Point mutations in a minibinder for a bacterial nucleotidyl transferase domain protein

The starting design is a 71-residue minibinder with three helices, set against a bacterial polymerase nucleotidyl transferase domain-containing protein.

Target sequence: MASSDFLSDFPTRYEESIPLFTGEGCLPPGDFLPFRMEFERRFVESGDRVRRNSIYQGWNTHRHDLVRAGLPEAARQLLNGSYTTAKDSPGDIDIAVEVPLSGSRELASLTPDHPIVKLLLGPLMRPTYHCDAYPIYALPKADPSYSSVTVRAVEYWTKWFGRSRSGSPKGRLWATTGGLR

Starting binder sequence: MEKLTIQDAPELYEAFNDERHKAGGPDLSINELVDKEKAILKRVFDAVENPSPEVRAAYELEARLLEAFRQ

Predicted structure:
Amino acid sequence: MASSDFLSDFPTRYEESIPLFTGEGCLPPGDFLPFRMEFERRFVESGDRVRRNSIYQGWNTHRHDLVRAGLPEAARQLLNGSYTTAKDSPGDIDIAVEVPLSGSRELASLTPDHPIVKLLLGPLMRPTYHCDAYPIYALPKADPSYSSVTVRAVEYWTKWFGRSRSGSPKGRLWATTGGLR
Amino acid sequence: MEKLTIQDAPELYEAFNDERHKAGGPDLSINELVDKEKAILKRVFDAVENPSPEVRAAYELEARLLEAFRQ
């Protein structure tokens, strides 16, 4: 696996318009970073609006708590799960959250008490925030653990969140931790 | 004491996320989720043949992270 090129798997260009869902109910392939109003129209004000709004507010609170814990507002998140599909009443939202670190020494210093680590414990975030939230620890390219930590994780989550339940390619939906424009 | 995260053991990390990511189901309490997540992690770790010290340390740390969230 070519490790030095995997930062290029995080897109530098995004489509701002969200296309129609495919017949499978997923976004077609692409990388989308929508405006807030379009996100709200497509994913909050559709289907089971009570449930979808509840999840949206939980995710908003989770992003706020990440910023308060010290995560940069510009830190990207890759969104997934049935929330990002045409499913009427999704259970939660899945997110993979970019966590920039200065290097593997900072990564090794992360403990259960770390305020950002406590917010990125996967399904444990679900009761409070309606999110399954996972970290992507982003190390500098020069760090000796860059390939095994950052490149592997970016590849894993972008592959996982870029495929439908049937395995077909689908669109990847993005946001920043500070929110949508 | 050097500390390792589960991301320092990428095969374990990926296998754990594969299993936990499949979960749909009823709303569970935080303590029930801690138990479920720890059980998944253990099952995935037990499937690792001849785990290295790094993989074992990553497993043990992740289990402690999950347990610390118990109410």

The binder's N-terminal loop lies along target L107, A108 and Y137, and helix 1 faces target Y134, R152, Y156, W157 and W160. Helices 2 and 3 cover a largely nonpolar patch that includes target L121, P123, L124 and P127. All structures and outcomes here are computational predictions, not measurements. Every mutation is in the binder.

1. Binder L66, in helix 3, only grazes target L124. Would L66W tighten or loosen the predicted grip on the target? Loosen it greatly. The mutant cannot be placed on the target with confidence, perhaps because tryptophan is too bulky for the space.

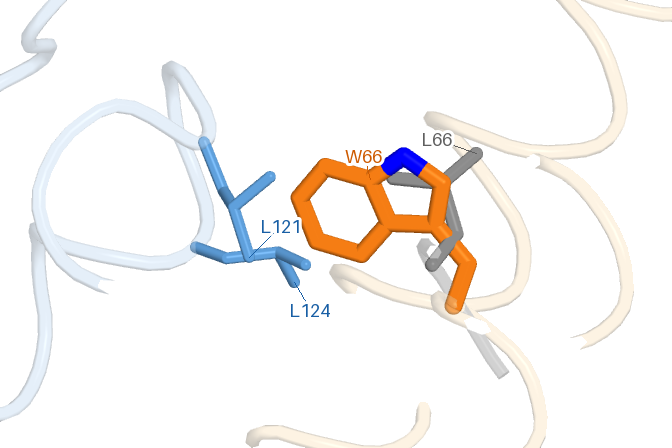
L66W laid onto the earlier design's pose, with the old side chain in gray, the new one in orange, and target L121 and L124 in blue. In every panel, a dashed line is a polar contact in that particular model; only those that persist from model to model count as bonds in the text.

2. Binder P10, in helix 1, rests against target R152. True or false: P10D is predicted to favor binding. False; it is predicted to disfavor binding strongly. No reliable bound arrangement emerges. Although aspartate could pair with arginine, proline's packing and rigidity may matter more here.

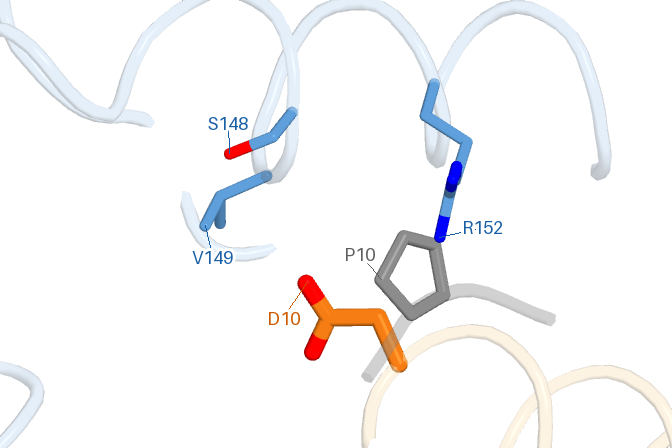
P10D beside target S148, V149 and R152.

3. Binder P26, in the loop between helices 1 and 2, has no lasting target contact. Is it true that P26G would leave binding unaffected? No, predicted binding rises, and the mutation is kept. G26 just brushes target R126, but the backbone of binder G25 now hydrogen-bonds to that arginine. Binder Y13 and L65 gain packing on target A153 and T111, respectively, while binder E14 loses its salt bridge and H21 some packing. Glycine probably lets the loop bend toward the target.

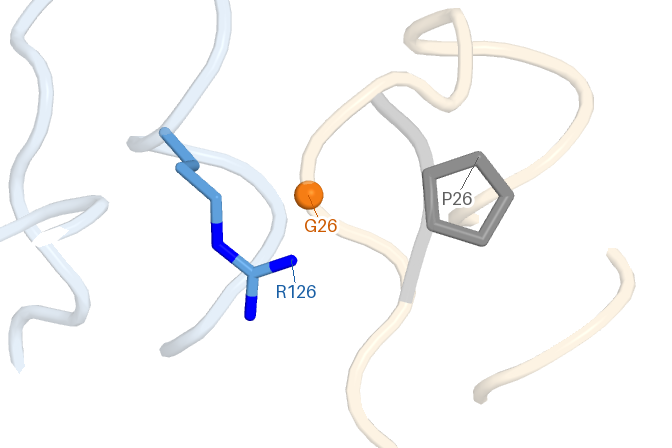
P26G near target R126, with the old binder laid onto the new pose.

4. Binder R20, in helix 1, hydrogen-bonds to the backbone of target L121 and leans on target Y134. After R20Y, does predicted binding go down? Yes, sharply. The model finds no dependable complex. A rigid aromatic ring probably cannot reproduce arginine's bond to the backbone.

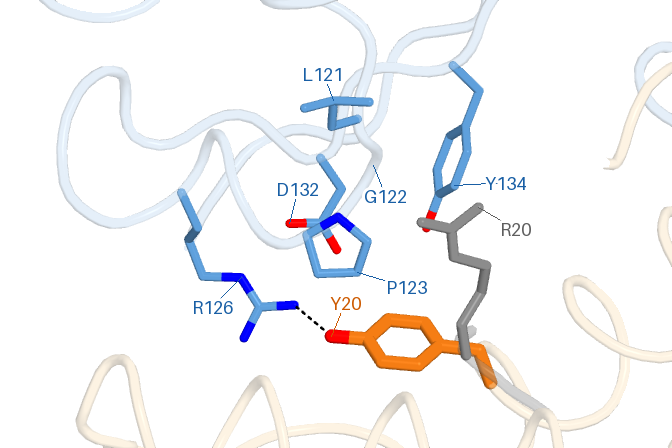
R20Y among target L121, P123, R126, D132 and Y134.

5. R20V replaces the same arginine, which spans target L121 and Y134. Does this mutant represent an improvement in predicted binding? No, a large regression. Its placement on the target is uncertain. Valine's short side chain cannot donate a hydrogen bond and suits helices poorly, either of which could contribute.

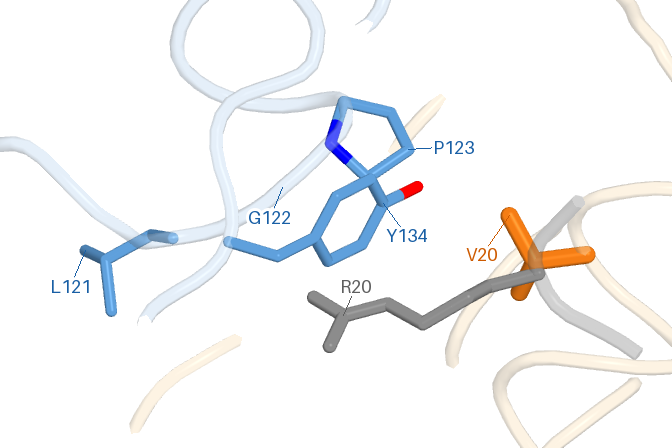
R20V with target L121, G122, P123 and Y134.

6. Binder Q7, in the N-terminal loop, now hydrogen-bonds to the backbones of target Y137 and V149 and packs against both and A153. Does Q7P bring about stronger binding than the best design so far? No, predicted binding weakens greatly. P7 holds no steady contact, and binder T5 and Y13 lose contacts too. Proline cannot donate hydrogen bonds, so the loop likely loses an anchor.

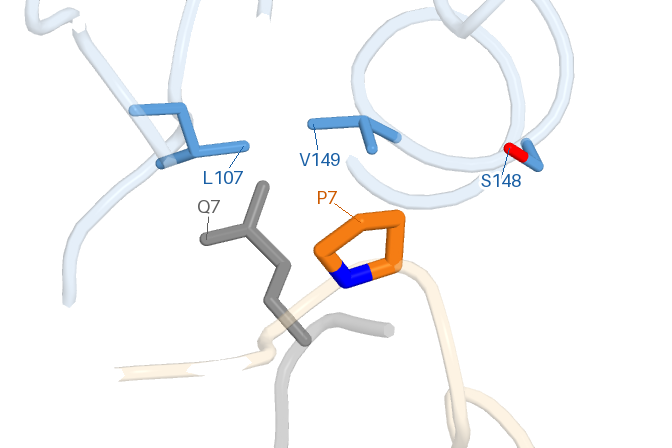
Q7P near target L107, S148 and V149, with the old binder laid onto the new pose.

7. R20I puts a branched hydrocarbon where arginine meets target L121 and Y134. Would it tighten or loosen the modelled grip? Loosen it considerably. I20 settles against target P123 instead, while binder Q7 loses its backbone bonds and T5 leaves target L107. Nonpolar packing apparently cannot replace arginine's hydrogen bond.

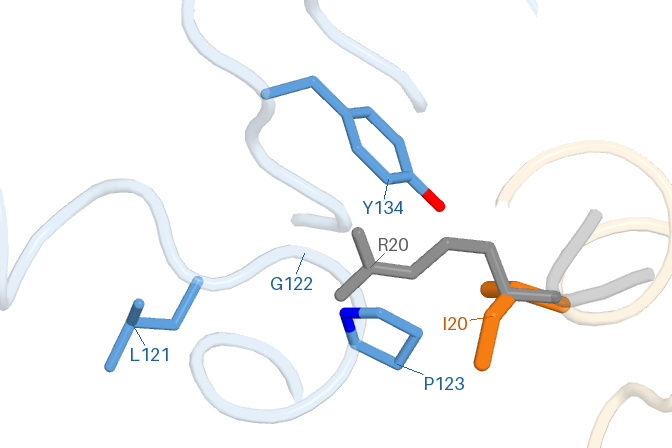
R20I with target L121, G122, P123 and Y134.

8. Binder E37, in helix 2, lies against target P123. True or false: E37I is expected to favor binding. False; computed binding is far poorer. No trustworthy complex results, and the old contact alone does not explain why a nonpolar replacement fares so badly.

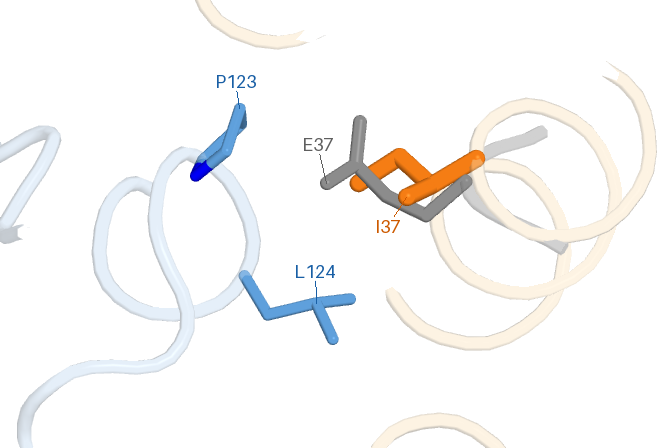
E37I beside target P123 and L124.

9. R20S puts a small polar residue in place of the arginine that contacts target L121 and Y134. Would binding be unaffected? No, predicted binding drops steeply. S20 scarcely reaches target P123. Binder E14 regains its salt bridge, but helix 3 loses packing on target T111 and P112. Together, the substitutions here suggest that the position needs both arginine's reach and its hydrogen-bonding tip.

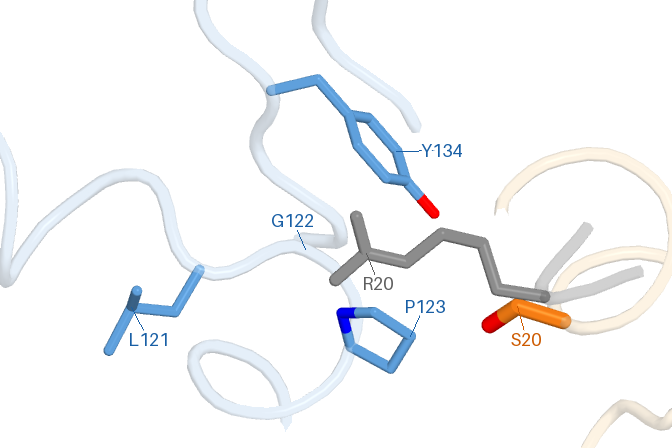
R20S with target L121, G122, P123 and Y134.

10. Binder G26 lightly touches target R126 from its loop. After G26R, does predicted binding fall? Yes, a long way. R26 packs against target G91 but sits close to the positive charge of target R51. Binder E14 and R20 gain contacts, while T5 and Q7 lose some. Charge repulsion and the loss of glycine's flexibility are both plausible causes.

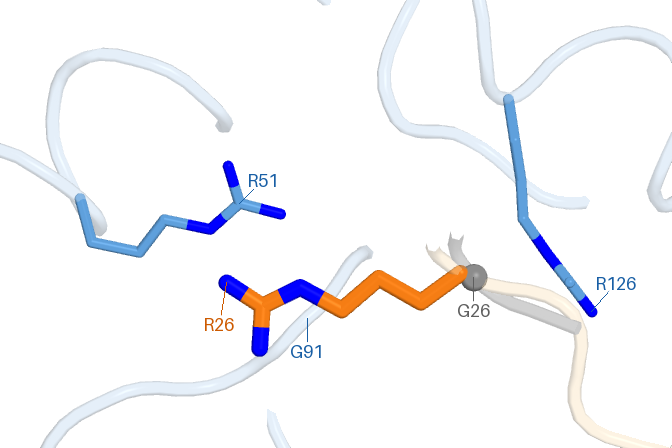
G26R with target R51, G91 and R126.

11. Binder I6, in the N-terminal loop, makes no consistent target contact. Is I6L an improvement in predicted binding? Yes, and it is carried forward with P26G. L6 has no consistent contact either. Elsewhere, binder E14 recovers its salt bridge with target R152, and binder H21 packs on and hydrogen-bonds to target W160, although binder L65 leaves target T111. The effect seems indirect, perhaps through the seating of helix 1.

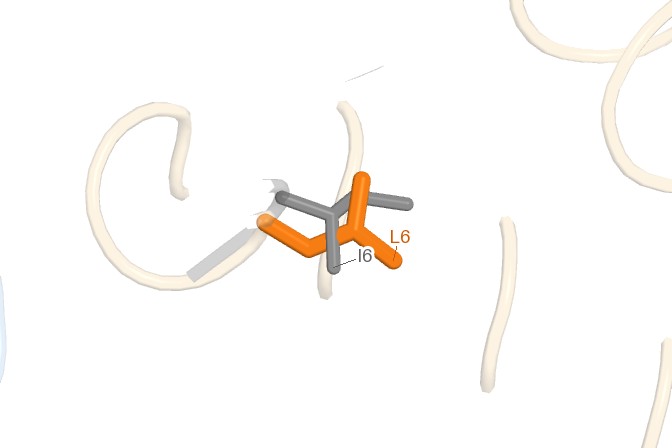
I6L, with no target residue close enough to be drawn.

12. Binder H21, in helix 1, nestles among target Y134, W157, W160 and F161 and hydrogen-bonds to W160. Would H21D tighten or loosen the predicted grip? Loosen it severely. The model cannot settle on a binding mode. Aspartate probably fills this aromatic pocket poorly and brings a charge that is costly to bury.

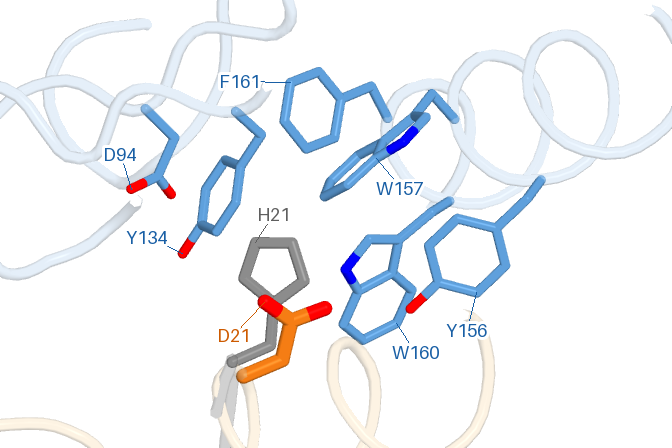
H21D laid onto the earlier design's pose, among target D94, Y134, Y156, W157, W160 and F161.

13. Binder V34, in helix 2, presses on target L124. True or false: V34Q would favor binding relative to the best design so far. False; it is predicted to disfavor binding heavily. No convincing placement is found. A longer, polar side chain is likely a poor partner for the leucine.

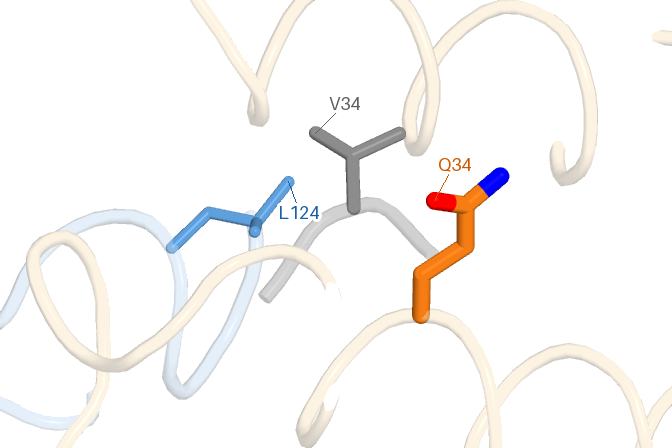
V34Q laid onto the earlier design's pose, beside target L124.

14. Binder E11, in helix 1, forms a salt bridge with target R152 in the best design so far. Is it true that E11N would leave binding unchanged? No, computed binding drops markedly. N11 hydrogen-bonds to R152 and binder D8 takes up a salt bridge with it, while binder T5 and Q7 lose hold of target L107 and Y137. The new charge pairing may pull the N-terminal loop out of place.

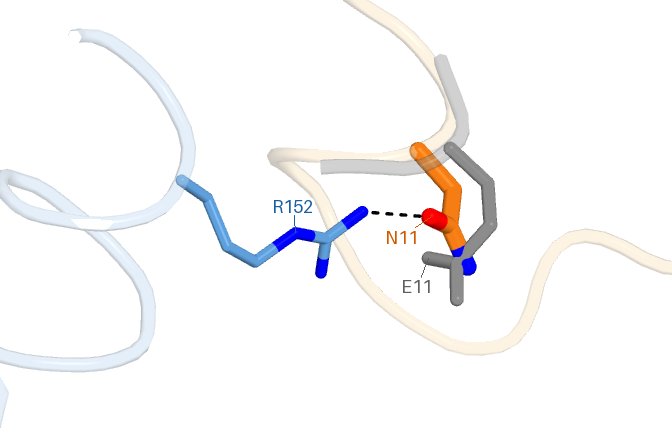
E11N beside target R152.

15. Binder F69, in helix 3, sits on target L121, L124 and M125. After F69Q, does predicted binding go down? Yes, it does. Q69 keeps both leucines but loses M125, and binder Q7 and Y13 also shed contacts. An amide probably covers this nonpolar patch less well than an aromatic ring.

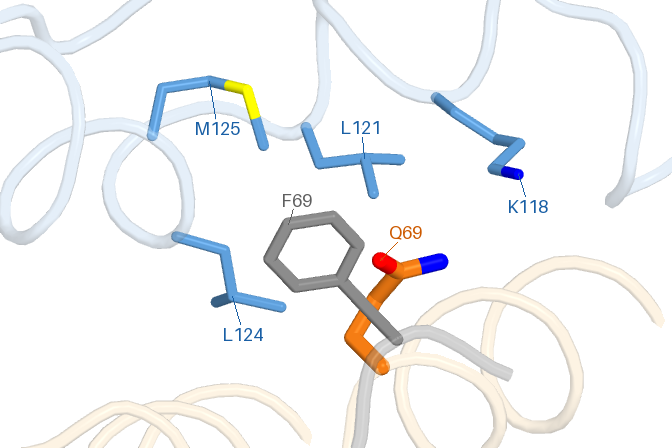
F69Q with target K118, L121, L124 and M125.

16. P10G removes the helix 1 proline that packs against target R152. Does it bring about stronger binding? No, modelled binding is much weaker. G10 hardly touches R152, and binder T5 and Q7 lose contacts with target L107 and Y137. As with P10D, this suggests that proline supplies packing and steadies the neighboring loop.

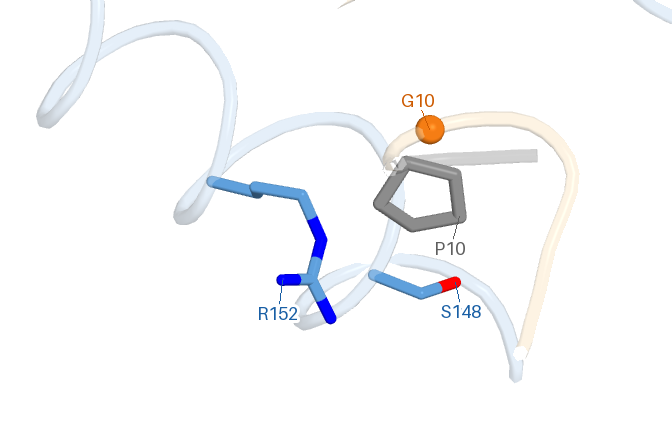
P10G near target S148 and R152.

17. Binder L28, in the loop before helix 2, skims target P127. Does L28Y represent an improvement? No, predicted binding is about the same, and leucine stays. Y28 makes the same glancing contact, so the position probably lies at the edge of the interface.

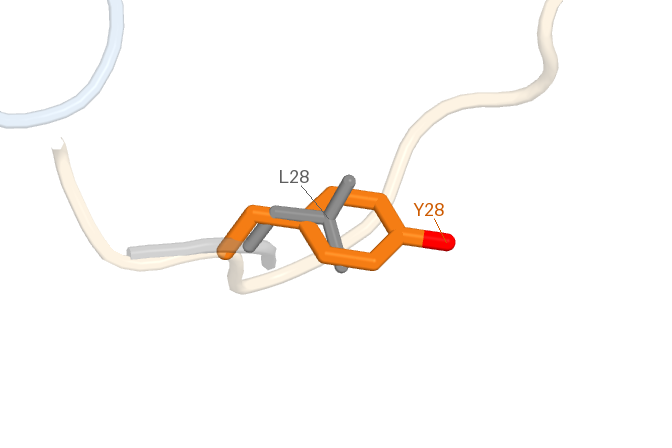
L28Y, with no target residue close enough to be drawn.

18. Binder D8, in the N-terminal loop, has only faint contact with target L107 and V149. Does D8Q bring about stronger binding than the best design so far? Yes, stronger binding is predicted, and the mutation is kept. Q8 packs against target L107, and binder T5 gains contact with target L110. A longer, uncharged side chain likely suits these leucines better than a carboxylate.

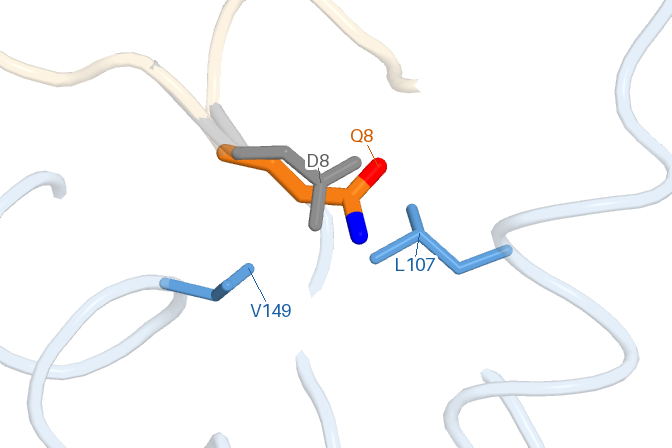
D8Q beside target L107 and V149.

The best design overall combines I6L, D8Q and P26G. Its interface is modelled with confidence, and it is predicted to bind far better than the starting design.

Final binder sequence: MEKLTLQQAPELYEAFNDERHKAGGGDLSINELVDKEKAILKRVFDAVENPSPEVRAAYELEARLLEAFRQ

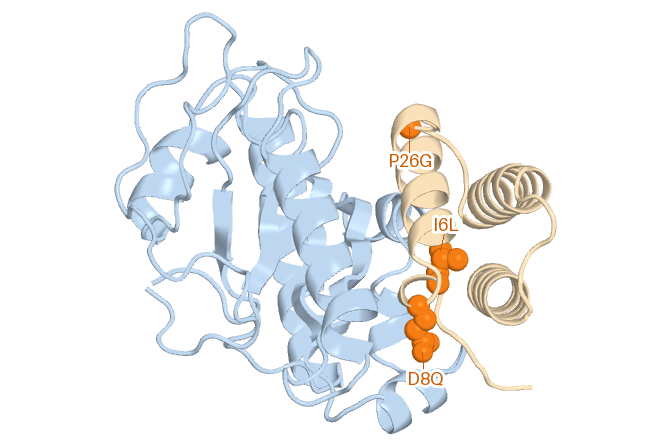
The whole final complex, with the target in pale blue, the binder in pale orange, and the side chains that differ from the start as orange spheres.

The predictions favor a binder whose long polar side chains reach the target's backbone: Q7 to target Y137 and V149, and R20 to target L121. Along helix 1, they favor proline at 10 and glutamate at 11 beside target R152, and histidine at 21 against target W160. Binder Y13, E14, N17 and D18 also line this face, though none was mutated. The nonpolar patch around target L124 is better served by binder V34 and F69 than by glutamine, while position 37 prefers glutamate to isoleucine.

In the binder's loops, the predictions favor leucine at 6, neutral glutamine at 8 beside target L107, and glycine at 26, where the adjoining backbone bonds to target R126. They argue against replacing Q7, P10 or R20, putting tryptophan at 66, placing a negative charge among the target's aromatic rings, or bringing a positive charge close to target R51.